# Mutating a nanobody against a pyruvate:ferredoxin oxidoreductase core domain-containing protein

An arginine on a target helix stood out at this site, meeting three side chains of the starting nanobody beside a patch of acidic residues. The target was a pyruvate:ferredoxin oxidoreductase core domain-containing protein. All structures and binding changes here were computed, not measured in the lab.

Target sequence: MIIGSFTPPEYIQEVRYQTDQAMKAAREVIKRVTKDFASAFGRNYGGLVEEYRTDDAEVVLVTLGTVTSTARDVVDEMRDEGKKVGMVKLRYFRPYPFEEIRKVAEDVSAIGFYDRSISYGSGGPSYIEGRHALYGLEIPVMNFLAGLGGRDVRVPDIKLMFEKLLEAARVGKAKKDIVWIGTRGVEP

Starting nanobody: EVQLVESGGGLVQPGGSLRLSCAASGRTDGATRLGWYRQAPGKGRELVAGILVADGGAGYADSVKGRFTISRDNAKNTLYLQMNSLRPEDTAVYYCAFKIRIYTPDRRRFYDYWGQGTLVTVSS

Here is the predicted structure of the unmutated complex.
């Protein structure tokens, strides 16, 4: 494979193909390194995702970034209230953890994706990738948009995300697939 | 192994009330969602109301909110739908359904069980 500072137009497709193949290979490298580290040091820090309380969850929120620690606190609080909520942290957006997300979704009644950015009209990037990963599953799949522009995402915001997922799980259908949280003048 | 039997349907005048019952027998210990669905003539089956077993919370379709109440009696293993202020558009065959989580080696984790249906007709 040749990667240079110069790519003529007639080779751009081949360069994009090589990049795509490298991304697919990265999935396996991440999985292998995580497994090797666990074997050598007796600890598993997880591969492409980190799951929190998903094994008996009725609904799951997929998160990334700094919101994850707040989301864990909300999971613990709502579990103390008797609500079977769980969460998944994306360790990597690229490569996207298609298999890992799908495995979790097959065991829940609704799943949501938190995004702090938007592909206008289509929801956020994690939701878009998530819907691809979940094709053919017949559960509510929701997108929660919050924290755009660096705005804080707080405990009540995340709690509302889980409440929307629980509502969707109860009836097997979401009222809105894409929900804006904390936007002034917009009802969630 | 799960059997659901609906009862309580019938003919009622607009503004009237009916109470539907769904008696469940067999192994229901893995139930995750209990629900009532309806199918009007010439239309698809739609969800009316559901209970999520984990928290006991009830959810309703917008068309029945405030008029219908879903409830259950765990001791009798029976799901109920109280239908008040009935309208002609509520005319349908009503089905109860249990969604049951079963852990199996083949990764089929949810099974839906349905009753036979009970007819509700709202007409003057």
């Amino acid at each position: 494979m040749i990667i240079g500072s110069f790519t003529p137009p007639e080779y751009i497709q081949e360069v994009r193909y090589q990049t795509d193949q490298a991304m697919k290979a990265a999935r396996e490298v991440i999985k292998r390194v995580t497994k090797d580290f666990a074997s050598a040091f007796g600890r598993n820090y997880g591969g492409l995702v980190e799951e929190y309380r998903t094994d008996d969850a009725e609904v799951v929120l997929v998160t990334l970034g700094t919101v994850t620690s707040t989301a864990r606190d909300v999971v613990d609080e709502m579990r103390d209230e008797g609500k079977k909520v769980g969460m998944v942290k994306l360790r990597y957006f690229r490569p996207y953890p298609f298999e890992e997300i799908r495995k979790v979704a097959e065991d829940v009644s609704a799943i949501g994706f938190y995004d702090r950015s938007i592909s206008y009209g289509s929801g956020g990037p994690s939701y878009i990738e998530g819907r691809h990963a979940l094709y053919g599953l017949e559960i509510p799949v929701m997108n929660f948009l919050a924290g755009l522009g660096g705005r804080d995402v707080r405990v009540p915001d995340i709690k509302l995300m889980f409440e929307k997922l629980l509502e969707a799980a109860r009836v097997g259908k979401a009222k809105k697939d894409i929900v804006w949280i904390g936007t002034r003048g917009v009802e969630p | 192994e799960v059997q659901l039997v609906e009862s309580g349907g019938g003919l009622v005048q607009p503004g009237g009330s009916l109470r539907l019952s769904c008696a469940a027998s067999g192994r229901t210990d893995g139930a995750t969602r209990l629900g009532w669905y309806r199918q009007a003539p010439g239309k698809g089956r739609e969800l009316v109301a559901g209970i999520l077993v984990a928290d006991g919370g009830a959810g309703y379709a917008d068309s029945v909110k405030g008029r219908f109440t879903i409830s259950r009696d765990n001791a009798k293993n029976t799901l109920y739908l109280q239908m008040n202020s009935l309208r002609p558009e509520d005319t349908a065959v009503y089905y109860c359904a249990f969604k049951i989580r079963i852990y199996t080696p083949d990764r089929r984790r949810f099974y839906d069980y349905w009753g036979q249906g009970t007819l509700v007709t709202v007409s003057s």

Numbering is sequential along each chain and follows no antibody scheme. That arginine, target R170, formed a salt bridge with binder D55 and lay against binder R33 and L52. From CDR3, binder R101 and F110 reached the acidic patch around target E58 and D107.

## Mutant 1: F110L

Binder F110 rested against target E106, D107 and V108. Swapping in leucine made the nanobody a much stronger predicted binder, and this mutant became the current lead.

L110 kept target D107 and V108 but gave up E106. Binder L52, D55 and R101 gained contacts with target L166, K83 and D56, respectively, while R101 lost its salt bridge to target E58. The smaller side chain may have let the whole interface settle more closely.

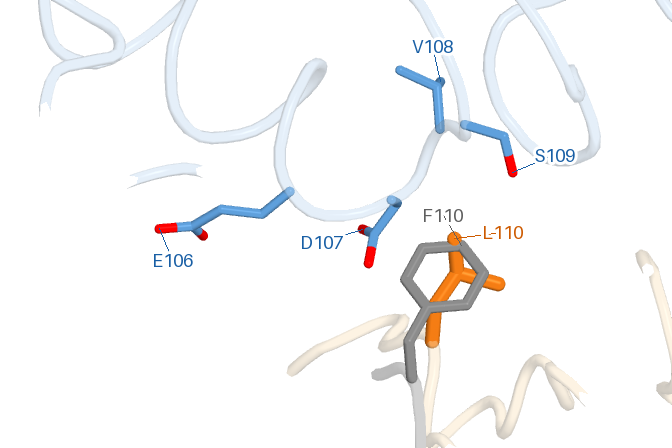
F110L beside target E106, D107, V108 and S109, with the old side chain gray, the new one orange and target residues blue. In every panel, a dashed line is a polar contact in that particular model; some don't hold up in repeat predictions, and the text doesn't count them.

## Mutant 2: A54G

Binder A54, in CDR2, lay against target K84. A54G left predicted binding about the same and was not kept. The glycine backbone formed a hydrogen bond to target E58, perhaps offsetting the lost methyl contact.

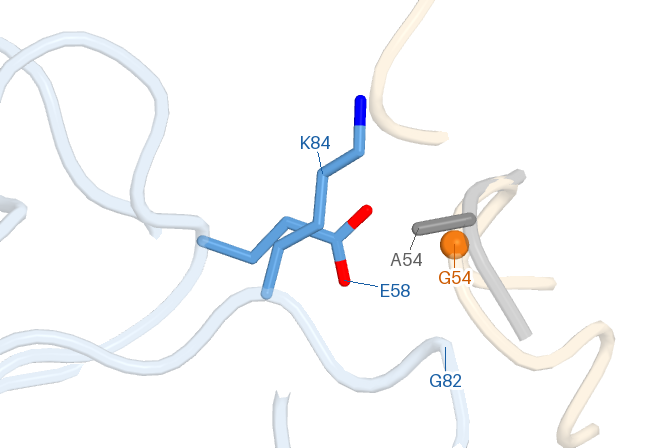
A54G with target E58, G82 and K84.

## Mutant 3: T32I

Binder T32, in CDR1, only grazed target E58. For T32I, the prediction was worse binding than the current lead.

Isoleucine brushed target E58 and S109. Binder R109 gained salt bridges to target D55 and D107, while binder R108 lost contact with target D55. Extra salt bridges did not guarantee a better design.

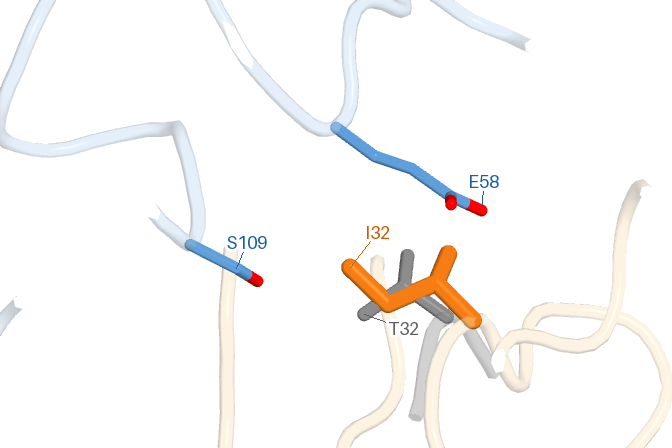
T32I with target E58 and S109.

## Mutant 4: K99L

Binder K99, in CDR3, made only glancing contact with target S109. With K99L in place, the nanobody was expected to bind far worse.

Leucine kept that light touch, but contacts shifted elsewhere. Binder R101, for example, lost target D56 and A57 and regained E58. The lysine's charge may have suited the acidic surroundings.

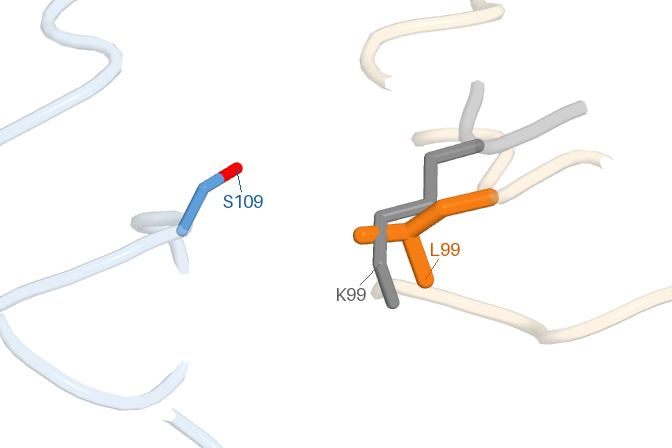
K99L with target S109.

## Mutant 5: Y103R

Binder Y103, in CDR3, formed a hydrogen bond to the backbone of target D55. Swapping in arginine gave a weaker predicted binder.

R103 merely skimmed target D55 and D56, although binder T32 and R101 gained contacts with target E58. The added positive charge apparently could not replace a well-placed hydrogen bond.

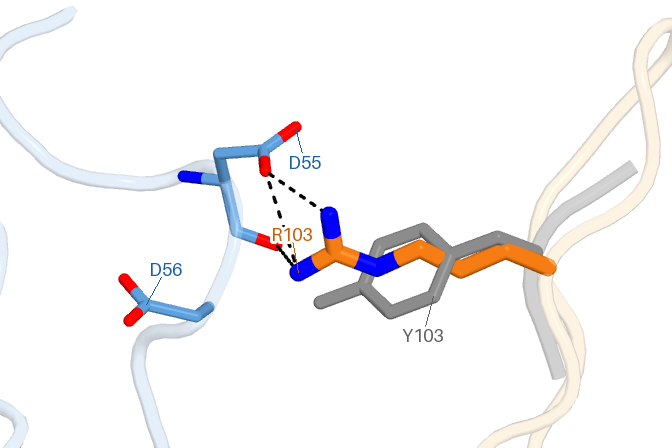
Y103R with target D55 and D56.

## Mutant 6: K99S

This mutation put a small polar residue where binder K99 grazed target S109. K99S left the nanobody a far weaker binder in the model.

Serine made no stable target contact, and binder R101 lost target D56. Polarity alone seemed no substitute for lysine's length or charge.

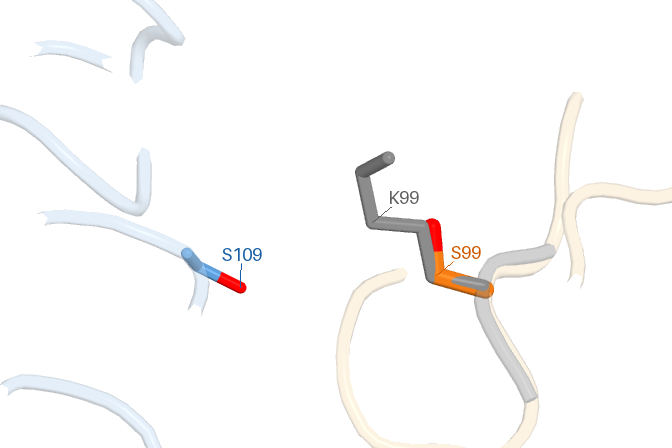
K99S with target S109.

## Mutant 7: L52T

Binder L52, in CDR2, nestled among target E58, L166, A169 and R170. The computed verdict on L52T was far worse binding.

The mutant could not be placed reliably on the target, so its contacts were unknown. Threonine was probably too short and polar to cover this partly hydrophobic helix surface.

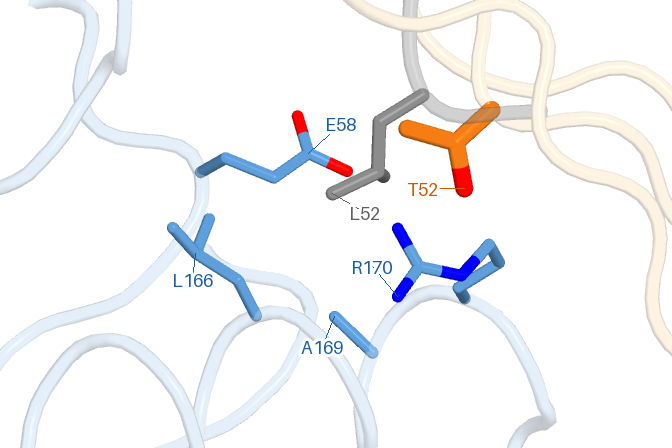
L52T with target E58, L166, A169 and R170.

## Mutant 8: L110I

Binder L110 sat against target D107 and V108. With its isomer isoleucine in place, the nanobody was predicted to bind much more weakly.

I110 retained only target D107, while binder D55 lost target K83 and binder R101 lost target D56. Branching closer to the backbone likely spoiled the fit.

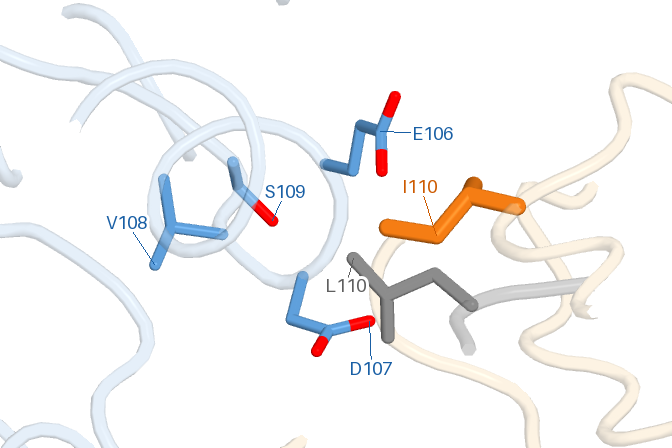
L110I with target E106, D107, V108 and S109.

## Mutant 9: R101N

Binder R101 lay against target D56 and formed hydrogen bonds to the backbones of target A57 and D107. Swapping in asparagine weakened predicted binding greatly.

N101 held no lasting contact, and binder R108 lost target D55. Asparagine presumably lacked the reach to bridge the two target segments.

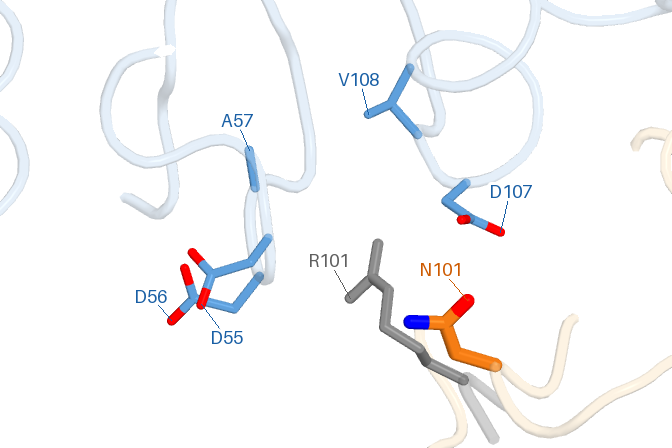
R101N with target D55, D56, A57, D107 and V108.

## Mutant 10: R108S

Binder R108, in CDR3, leaned on target D55. R108S left the nanobody a stronger predicted binder and joined F110L in the current lead.

Serine formed a hydrogen bond to the backbone of target D55, and binder R109 gained a salt bridge to target D107. The smaller residue may have fitted this loop better while freeing its neighbor to pair.

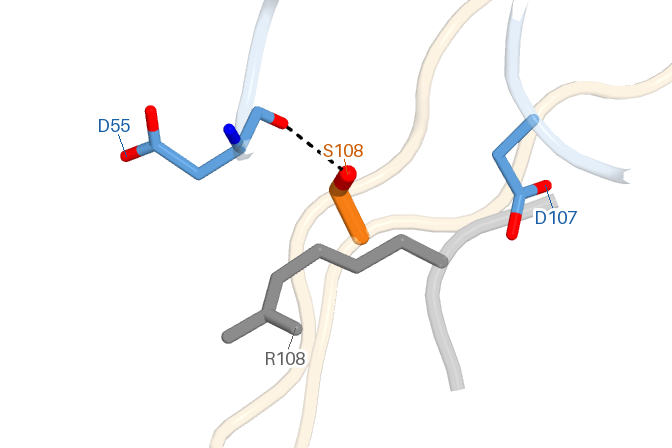
R108S with target D55 and D107.

## Mutant 11: A54G

In the new lead, binder A54 still rested on target K84. This time, the prediction for A54G was worse binding.

Glycine only brushed target G82, without the hydrogen bond to target E58 seen earlier. Apparently nothing repaid the lost methyl contact in this background.

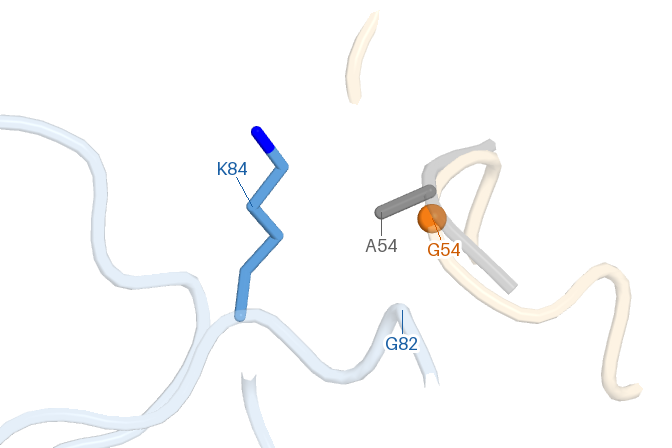
A54G with target G82 and K84.

## Mutant 12: T32I

Binder T32 now sat against target E58. With T32I in place, modelled binding was far worse than for the current lead.

Isoleucine kept that contact, but target D107 lost both its salt bridge with binder R109 and its hydrogen bond with the backbone of binder L110. The bulkier residue may have disturbed CDR3.

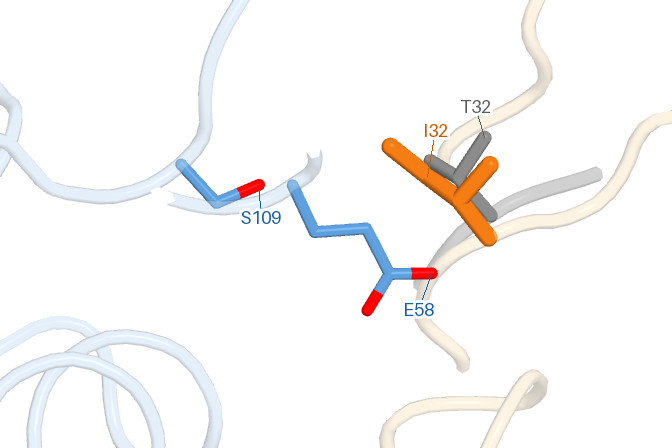
T32I with target E58 and S109.

## Mutant 13: R33S

Binder R33, in CDR1, donated a hydrogen bond to the backbone of target A169. Swapping in serine lowered predicted affinity. S33 had no consistent target contact, probably because it could not reach the helix.

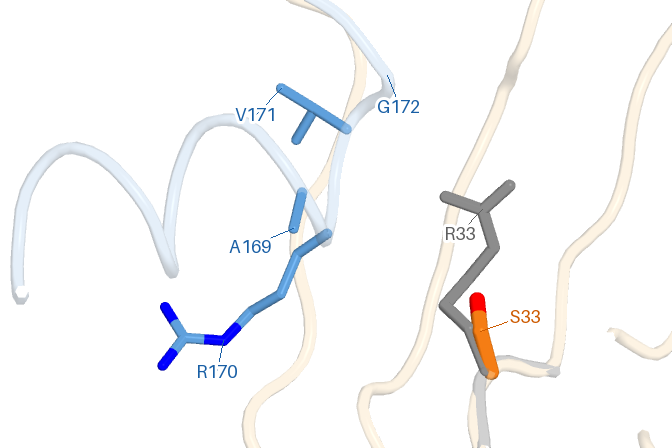
R33S with target A169, R170, V171 and G172.

## Mutant 14: G50Y

Binder G50, in CDR2, lay just within reach of target R170. G50Y left the nanobody a much weaker predicted binder.

No dependable bound arrangement emerged. A tyrosine ring may have crowded the target helix, though there were no reliable contacts to confirm this.

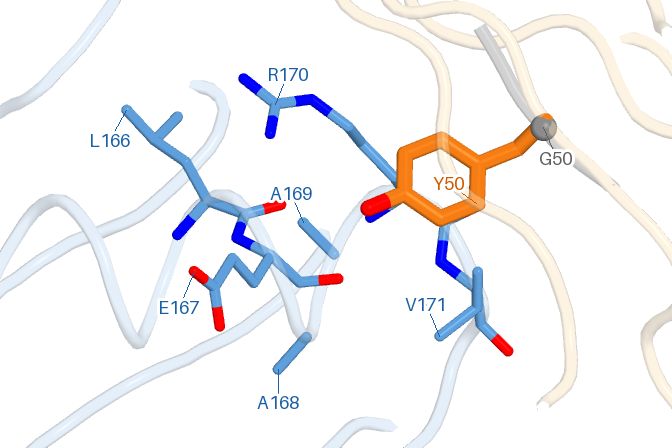
G50Y, laid onto the earlier design's pose, with target L166 through V171.

## Mutant 15: K99E

This mutation reversed the charge of binder K99, which still lightly touched target S109. The computed verdict was far worse binding.

Glutamate gained a hydrogen bond to target S109, while binder D55 lost target K83. Leucine, serine and glutamate all removed the positive charge, suggesting that it mattered despite the lysine's sparse direct contact.

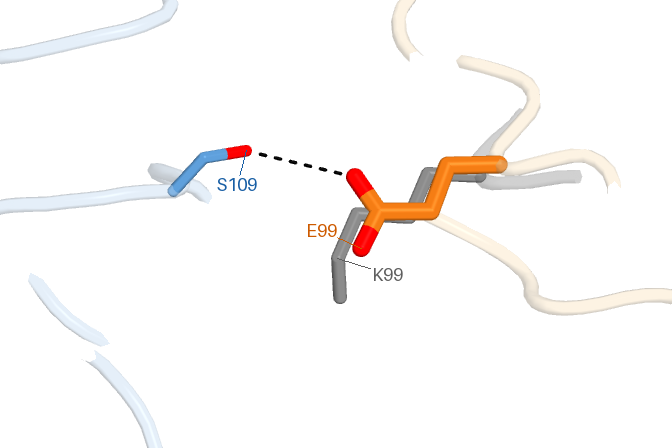
K99E with target S109.

## Mutant 16: R101H

Binder R101 still contacted target D56 and bridged the backbones of target A57 and D107. With histidine in its place, the nanobody was expected to bind far worse.

H101 only skimmed all three. Like asparagine, it probably lacked arginine's combination of reach, charge and multiple hydrogen bond donors.

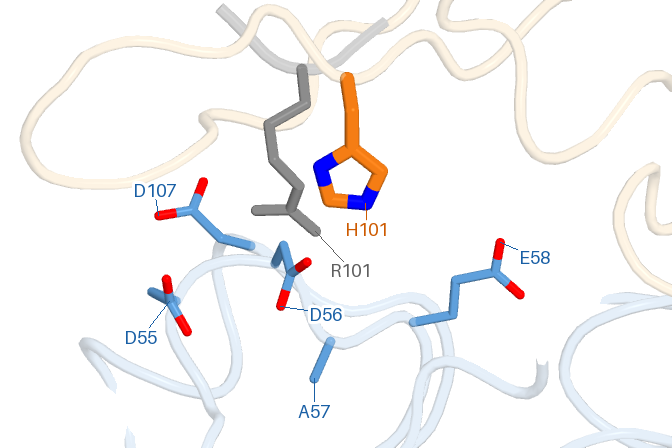
R101H with target D55, D56, A57, E58 and D107.

## Mutant 17: R33Y

In the current lead, binder R33 retained its hydrogen bond to the backbone of target A169. Swapping in tyrosine produced a far weaker predicted binder.

Y33 lay against target R170 and bonded to its backbone instead, while binder D55 lost target K83. Both replacements at this position removed the charge and the A169 bond, and the ring may also have displaced CDR2.

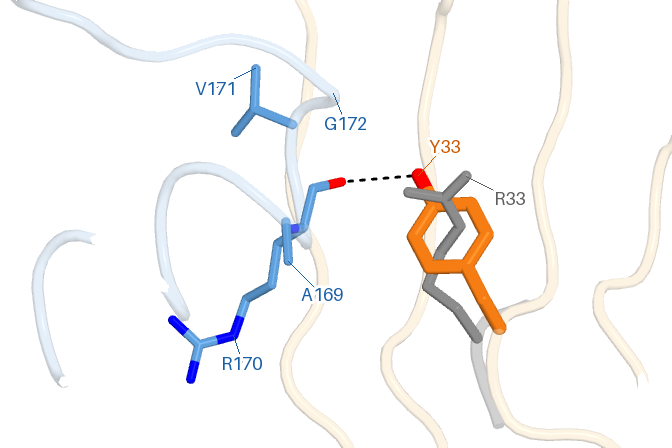
R33Y with target A169, R170, V171 and G172.

## What this target wants from a binder

The best design carried F110L and R108S. It was predicted to bind far better than the starting nanobody, with moderate confidence in its modelled interface.

Final nanobody: EVQLVESGGGLVQPGGSLRLSCAASGRTDGATRLGWYRQAPGKGRELVAGILVADGGAGYADSVKGRFTISRDNAKNTLYLQMNSLRPEDTAVYYCAFKIRIYTPDRSRLYDYWGQGTLVTVSS

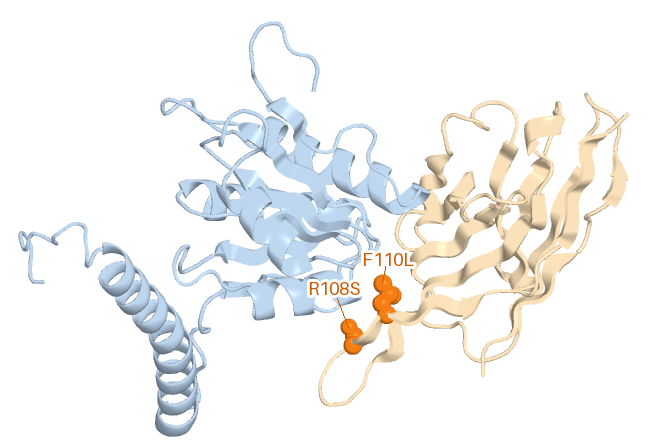
The final complex, with the target pale blue, the binder pale orange and the side chains introduced by F110L and R108S as orange spheres.

At the acidic patch, the predictions favored precisely placed CDR3 side chains. Binder R101 bridged two stretches of target backbone, Y103 and the small S108 engaged the loop around target D55 and D56, and binder R109 paired with target D107. Leucine suited binder position 110 better than phenylalanine or isoleucine. Lysine was preferred at 99, but positive charge did not help everywhere, since arginine was the poorer choice at 103 and 108.

Around target R170, the predictions favored a long hydrogen bond donor at binder position 33, a hydrophobic leucine at 52 and glycine over tyrosine at 50. Binder D55 kept its salt bridge there, although it was never varied.

The predictions argued against shortening binder R33 or R101, removing the positive charge at 99, or replacing T32 with isoleucine. Trimming binder A54 to glycine was at best neutral.